User: How does this nanobody sit on its target, a bacterial ACT domain-containing protein?

Target: MLCYIDINRIGGFFMRVEQISVLLRNEPGVLSKILGTISNGDINILGLTINETAAFGELRLIVNDTQKTRELLEKIDISHNIVKVIVVKLPDRPGELLKIASLLSDYDINIDYIYTLSSGRKFAFVVIKSWDMPATQEILLEKEIEIVSIEEILSN

Starting nanobody: EVQLVESGGGLVRAGGSLRLSCAASLRTSPDVYYGMGWFRQDPGKEREFVAAINEKGYILSYPDSVKGRFTISKDNARNAVYLQMNNLKPEDTAVYYCAVELAYRGSDEETFYWGQGTQVTVSS

Predicted structure:
């Protein structure tokens, strides 16, 4: 089945998914507090990763309700930003991530990070953040790699 | 700043055809990416995506409601986009809006520009 995307639901012709980026202070229990708050708010985490910098960690979240999650984080005084990322749908088989990495490397595009949203299906959703997101989208469209909206992620 | 000039709307009988045109006054550079396309809107409803094409001519998608009947195309020299609408049906009646979205290298901010809209009316 071809995946049809409603551009109005994703905010335009540049197909982005909202990722919440949370600054983690270097103190015990901050991650537990954040994850507990999200769980108590009845929010599903579709994917997460943590990146550590010299002074802070960064928690990266894709959730089923970004606005509600932002409101909950504001209530507990947790600094966060929205980062717009690209999510692609790839066959869940060996070498598919390498194909993406090699493609972007061939166009001299630096990948900031890449991670998967687990599905347990015959495909995988892969999150891409690069140093040139508009160019990344153009290359993916040129190579007919399927870019998906949050609505498609939620319906699978 | 982007200005959009739409044309080609009107009244047509079911089964007929119309061609919409949209010319954009936009400045291109290596740091600017754009998509151009069409939305349509019935009174009291949200705008519905119809078709879009990026600056290099790659087509984003067509919804099932228009696939096979509508074709988007682009004239790079004029920064113009066209929507060929064939085999029109009464349910295609709407105000059709041209849109341009700009994105910039290194920015998470994208900006939409909308035309004034052109009425398409398909009579039985």
């Amino acid at each position: 089945m071809l995946c049809y995307i409603d551009i109005n639901r994703i905010g335009g012709f540049f197909m982005r998914v909202e990722q919440i980026s949370v600054l983690l202070r270097n103190e015990p229990g901050v991650l537990s507090k954040i994850l507990g708050t999200i769980s108590n708010g009845d929010i599903n985490i579709l994917g997460l990763t943590i990146n550590e910098t010299a002074a802070f960690g960064e928690l990266r979240l894709i959730v089923n309700d970004t606005q509600k999650t932002r409101e909950l984080l504001e209530k507990i005084d947790i600094s966060h930003n929205i980062v717009k990322v690209i999510v692609v749908k790839l066959p869940d088989r060996p070498g598919e991530l390498l194909k993406i990495a090699s493609l972007l490397s061939d166009y001299d595009i630096n990948i900031d990070y890449i991670y998967t949203l687990s599905s347990g299906r015959k495909f995988a959703f892969v999150v891409i953040k690069s140093w040139d997101m508009p160019a990344t989208q153009e290359i993916l469209l040129e190579k007919e790699i399927e870019i998906v909206s949050i609505e498609e992620i939620l319906s699978n | 700043e982007v200005q959009l000039v739409e044309s080609g709307g009107g009244l047509v009988r079911a089964g007929g055809s119309l061609r919409l045109s949209c010319a954009a006054s936009l400045r291109t550079s290596p740091d600017v990416y754009y998509g151009m396309g069409w939305f349509r809107q019935d009174p009291g409803k949200e705008r519905e995506f119809v078709a879009a094409i990026n600056e290099k001519g790659y087509i984003l998608s067509y919804p099932d409601s228009v696939k096979g009947r509508f074709t988007i195309s682009k004239d790079n020299a004029r920064n113009a986009v066209y929507l060929q609408m064939n085999n029109l049906k009464p349910e295609d009646t709407a105000v059709y809006y041209c849109a341009v979205e700009l994105a910039y290298r290194g920015s998470d901010e994208e900006t939409f520009y909308w035309g004034q809209g052109t009425q398409v009316t398909v009579s039985s």

Advisor: All structures and binding effects here are computed, not measured, and numbering is sequential along each chain. The binder's Phe39, Phe49, Leu60 and Glu101 surround Phe13 in a target loop. Binder Tyr33 spans target Phe14 and the helix beginning at Pro134, while charged CDR3 residues form salt bridges nearby.

User: Binder Met36 and Val100 only graze target Phe13. Does M36F+V100Y improve binding?

Advisor: No, predicted binding is worse, and no reliable pose emerges. The larger rings may crowd the nanobody's own structure.

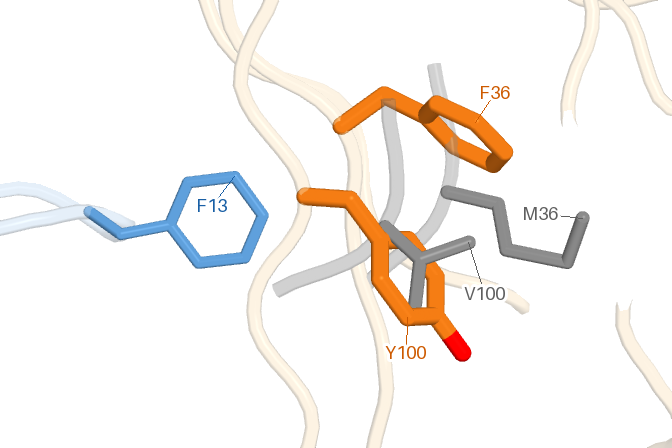
M36F+V100Y near target Phe13, with old side chains gray, new ones orange and target residues blue. Each close-up shows one of several predicted models, with close polar atoms joined by dashes; the text counts only contacts that most of the models share.

User: Binder Tyr33 also hydrogen-bonds to target Asp132, and binder Lys56 pairs with target Glu138. Does Y33K+K56E strengthen or weaken the complex?

Advisor: It weakens the modelled complex, leaving the pose uncertain. Losing the ring or placing an acid beside Glu138 could each be responsible.

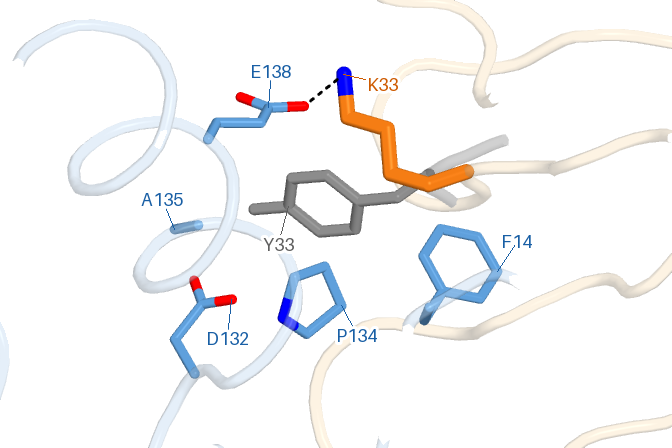
Y33K with target Phe14, Asp132, Pro134, Ala135 and Glu138.

User: In CDR3, Gly106 brushes target Trp131 and Phe112 rests on target Gly12 and Phe13. Is G106D+F112R expected to increase affinity?

Advisor: Yes, a large increase is expected, and this becomes the working design. Arg112 hydrogen-bonds to the target's Gly11 backbone, and binder Asp108 gains a bond to the target's Lys84 backbone. Asp106 makes no lasting contact, which points toward the arginine, though the changes come together.

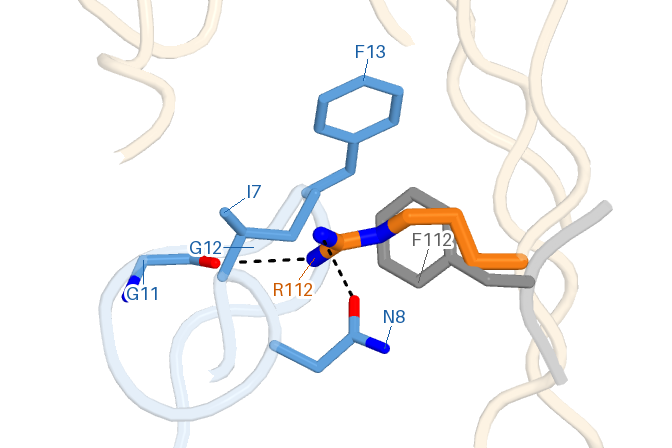
F112R with target Ile7, Asn8 and Gly11 through Phe13.

User: Tyr34 in CDR1 hardly touches target Phe14. Does Y34G make it bind better?

Advisor: No, predicted binding is far worse, with no dependable pose. Contacts don't explain this; the tyrosine may support CDR1's shape.

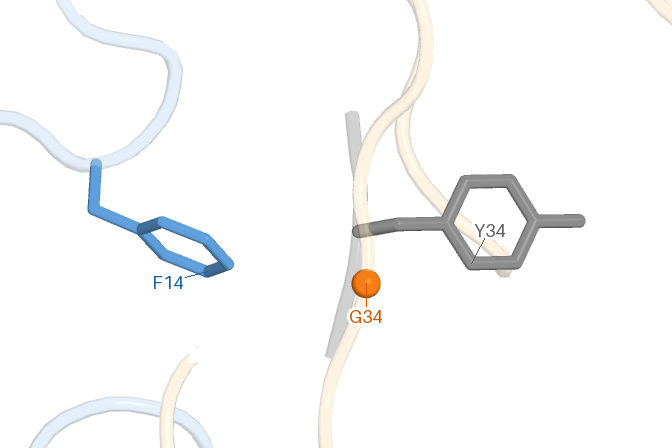
Y34G near target Phe14.

User: Binder Ala103 lies against target Phe14 and Pro134, and Arg112 holds target Gly11. Does A103P+R112L strengthen or weaken the complex?

Advisor: It greatly weakens it in the prediction, and the placement is unclear. Proline may distort CDR3, and leucine's side chain cannot hydrogen-bond.

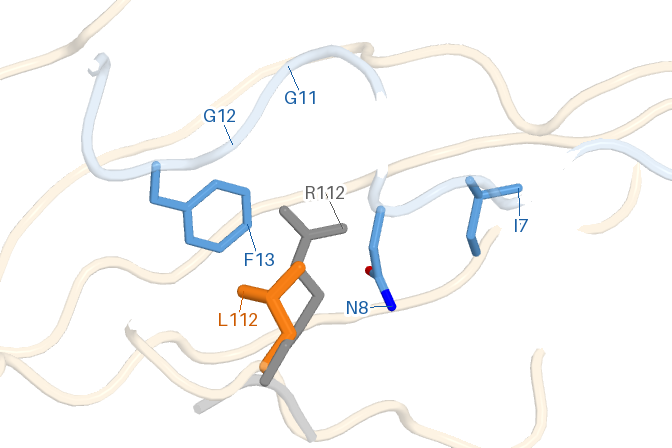
R112L laid onto the earlier pose, with target Ile7, Asn8 and Gly11 through Phe13.

User: Is Y33L, replacing the ring that covers target Phe14, Pro134, Ala135 and Glu138, expected to increase affinity?

Advisor: No, a large decrease is expected, without a trustworthy pose. Leucine is hydrophobic, but it lacks tyrosine's flat face and hydroxyl, which probably suit this partly polar patch.

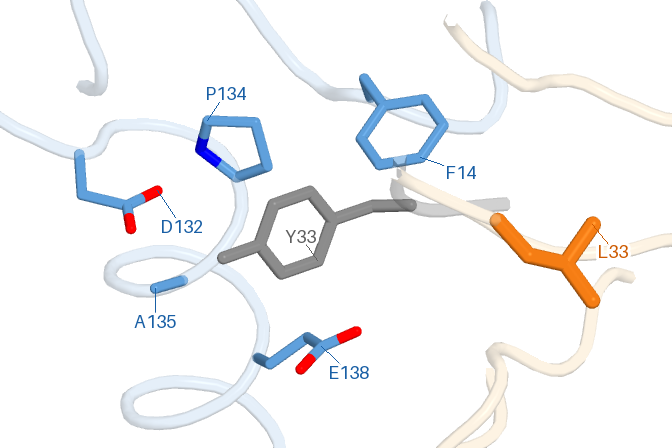
Y33L laid onto the earlier pose, with target Phe14, Asp132, Pro134, Ala135 and Glu138.

User: Binder Ala99 touches target Phe13, while Asp108 engages target Lys84 and Lys129. Does A99L+D108S help binding?

Advisor: No, computed binding drops. Leu99 still meets Phe13, but Ser108 gives up the hydrogen bond to Lys84 and the salt bridge to Lys129. These lysines may favor an acid, though the leucine could share the blame.

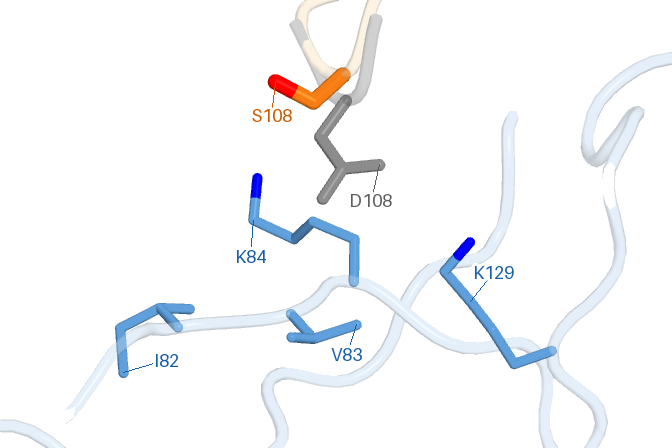
D108S with target Ile82, Val83, Lys84 and Lys129.

User: Gly35 in CDR1 skims target Phe13 and Phe14. Does G35A strengthen or weaken the complex?

Advisor: It is predicted to strengthen it, and joins the working design. The added methyl packs against both rings, probably filling a small gap. The gain comes despite binder Glu101 losing its hydrogen bond to Phe14 and binder Glu110 its salt bridge to target Arg16.

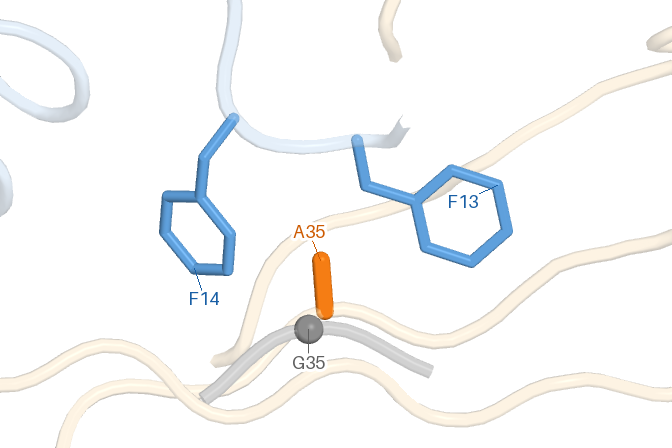
G35A with target Phe13 and Phe14.

User: Binder Gly37 grazes target Phe13, and Tyr58 leans on target Leu141 and Glu142. Is G37A+Y58D expected to increase affinity?

Advisor: No, a steep fall is expected, and the pose is unresolved. Aspartate would replace ring packing with a negative charge beside an acidic helix, and position 37 may lack room for a methyl.

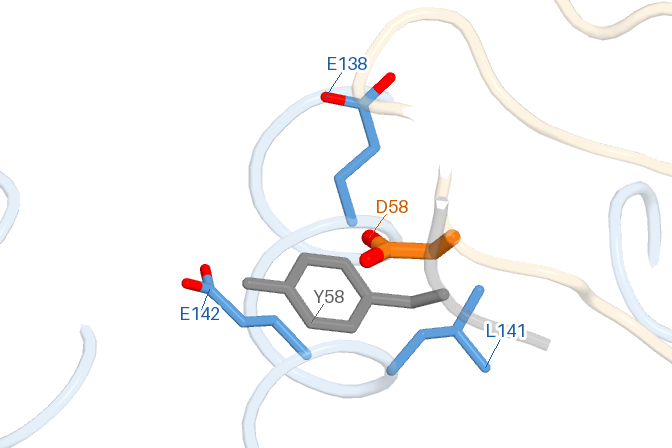
Y58D with target Glu138, Leu141 and Glu142.

User: Does R112L alone, replacing the arginine bonded to target Gly11, improve binding?

Advisor: No, modelled binding is far worse. Leucine touches Gly11 without hydrogen-bonding, and binder Ala35 and Glu101 lose some packing on the target's phenylalanines. The exposed backbone here seems to need a hydrogen-bond donor.

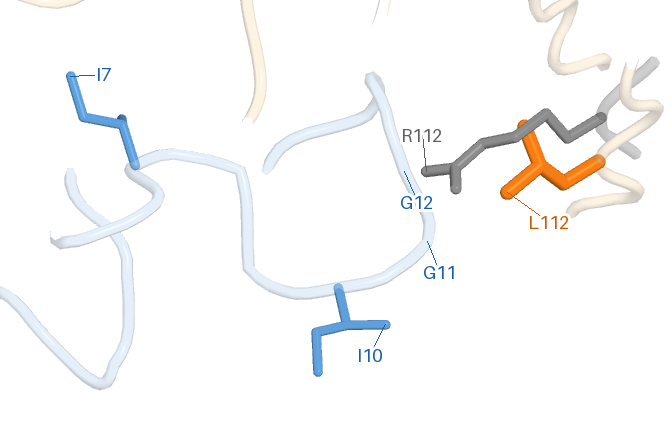
R112L with target Ile7, Ile10, Gly11 and Gly12.

User: Binder Arg105 lies against target Asp132, which Tyr33 hydrogen-bonds. Does Y33M+R105K strengthen or weaken the complex?

Advisor: It sharply weakens the predicted complex, and no pose is convincing. Lysine keeps the charge, so the lost tyrosine is the likelier cause.

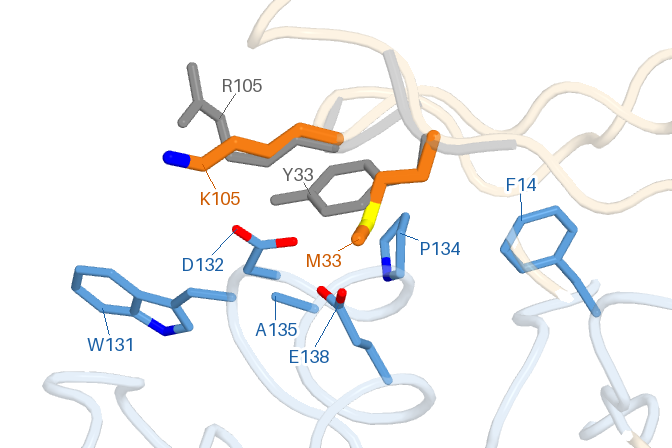
Y33M+R105K with target Phe14, Trp131, Asp132, Pro134, Ala135 and Glu138.

User: Is Y33R+R105S, at those same two positions beside target Asp132, expected to increase affinity?

Advisor: No, a large decrease is expected. Arg33 keeps much of the packing and forms a salt bridge with target Glu138, while Ser105 still touches Asp132. Tyrosine's hydrogen bond is gone, however, and the new bridge apparently cannot make up for the two replaced side chains.

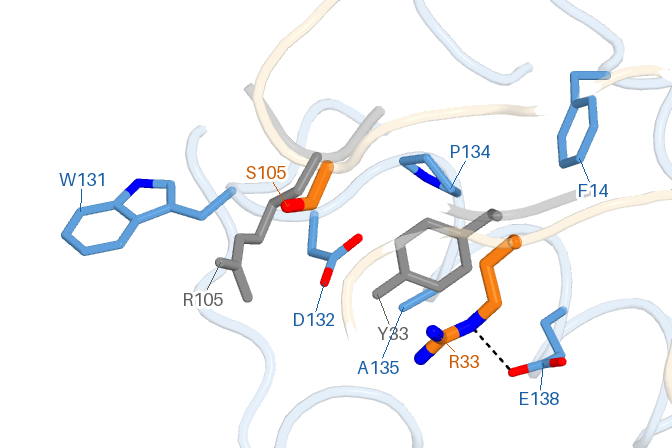
Y33R+R105S with target Phe14, Trp131, Asp132, Pro134, Ala135 and Glu138.

User: Binder Glu55 sits against target Glu138, a like charge that Tyr33 also touches. Does Y33W+E55N give better binding?

Advisor: No, predicted binding is much worse. Tryptophan covers the same residues as tyrosine but misses the bond to target Asp132, and Asn55 loses steady contact. Tyrosine's hydroxyl may matter, although neither change is isolated.

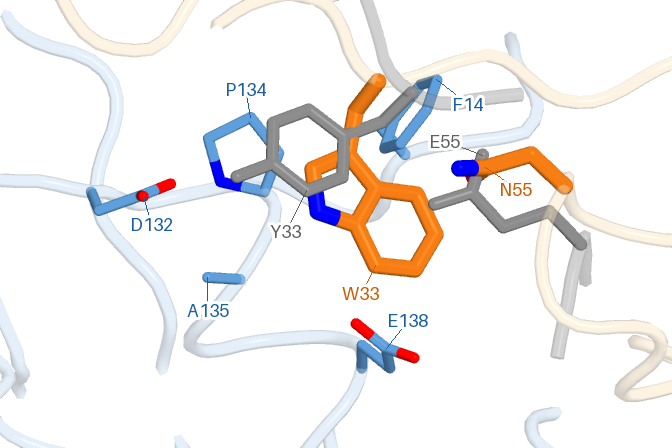
Y33W+E55N with target Phe14, Asp132, Pro134, Ala135 and Glu138.

User: Binder Tyr104 brushes target Pro134, and Arg112 bonds to target Gly11. Does Y104V+R112S strengthen or weaken the complex?

Advisor: It greatly weakens the computed complex. Val104 still brushes Pro134, but Ser112 has no stable contact, the pose shifts, and binder Tyr33 and Asp108 lose hydrogen bonds. Serine is probably too short to replace arginine.

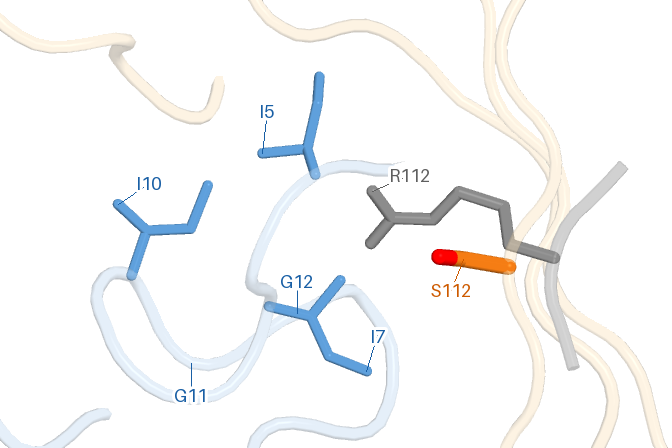
R112S with target Ile5, Ile7, Ile10, Gly11 and Gly12.

User: Ile59 in CDR2 has no steady contact, while Glu110 in CDR3 touches target Phe14 and pairs with target Lys84. Is I59T+E110V expected to increase affinity?

Advisor: Yes, an increase is expected, and both changes enter the working design. Val110 keeps the Phe14 contact without the salt bridge, Thr59 grazes target Leu141, and binder Glu101 regains its bond to Phe14. A nonpolar neighbor may suit that ring, though either change could contribute.

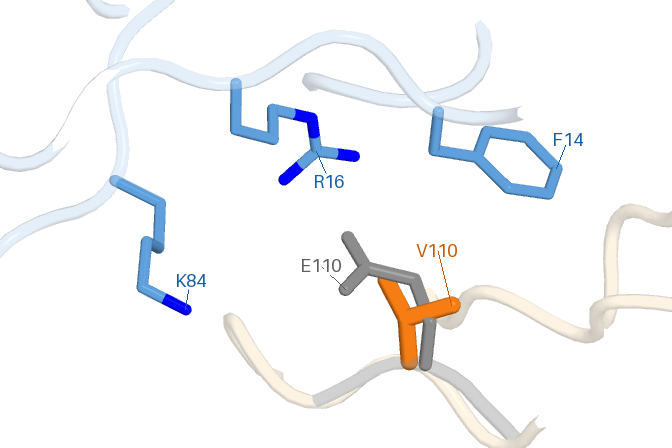
E110V with target Phe14, Arg16 and Lys84.

User: Binder Asn54 skims target Glu138 and Leu141, and Leu60 packs against target Phe13 and Met15. Does N54G+L60T improve binding?

Advisor: No, predicted binding falls steeply. Neither new residue keeps a steady contact, and binder Tyr33 slips off target Phe14 and Glu138. Threonine probably leaves the hydrophobic patch uncovered, and glycine may loosen CDR2.

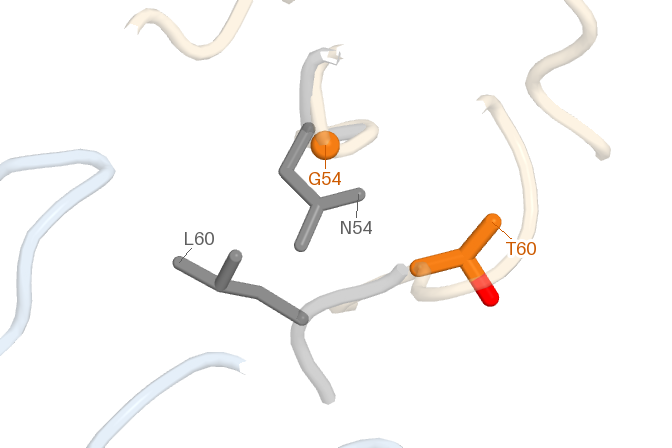
N54G+L60T, with the old binder laid onto the new pose and no target residue close enough to draw.

User: Which design is best overall, and what does this target want?

Advisor: The best carries G35A+I59T+G106D+E110V+F112R. It is predicted to bind far better than the start, with a confidently modelled interface.

Final nanobody: EVQLVESGGGLVRAGGSLRLSCAASLRTSPDVYYAMGWFRQDPGKEREFVAAINEKGYTLSYPDSVKGRFTISKDNARNAVYLQMNNLKPEDTAVYYCAVELAYRDSDEVTRYWGQGTQVTVSS

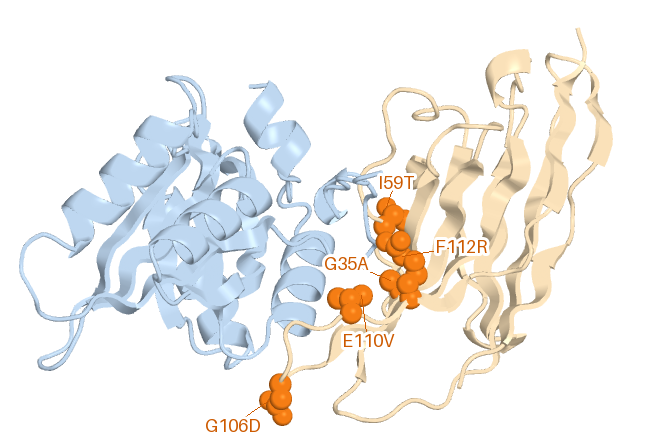
The final complex, with the target pale blue, the binder pale orange and changed side chains as orange spheres.

The predictions favor a close hydrophobic fit around target Phe13 and Phe14, supplied by binder Ala35, Phe39, Phe49, Leu60 and Val110. They also favor hydrogen bonds to that loop's backbone from binder Glu101 and Arg112. Binder position 33 does best with tyrosine, which combines broad packing with a bond to target Asp132. On evidence from paired changes, an acid at 108 suits target Lys84 and Lys129, and a ring at 58 suits target Leu141 and Glu142.

The predictions argue against replacing binder Tyr33 or Arg112, or reducing Tyr34 to glycine despite its slight contact. More tentatively, they disfavor bulky rings at 36 and 100, and new acids facing the target's Glu138 and Glu142.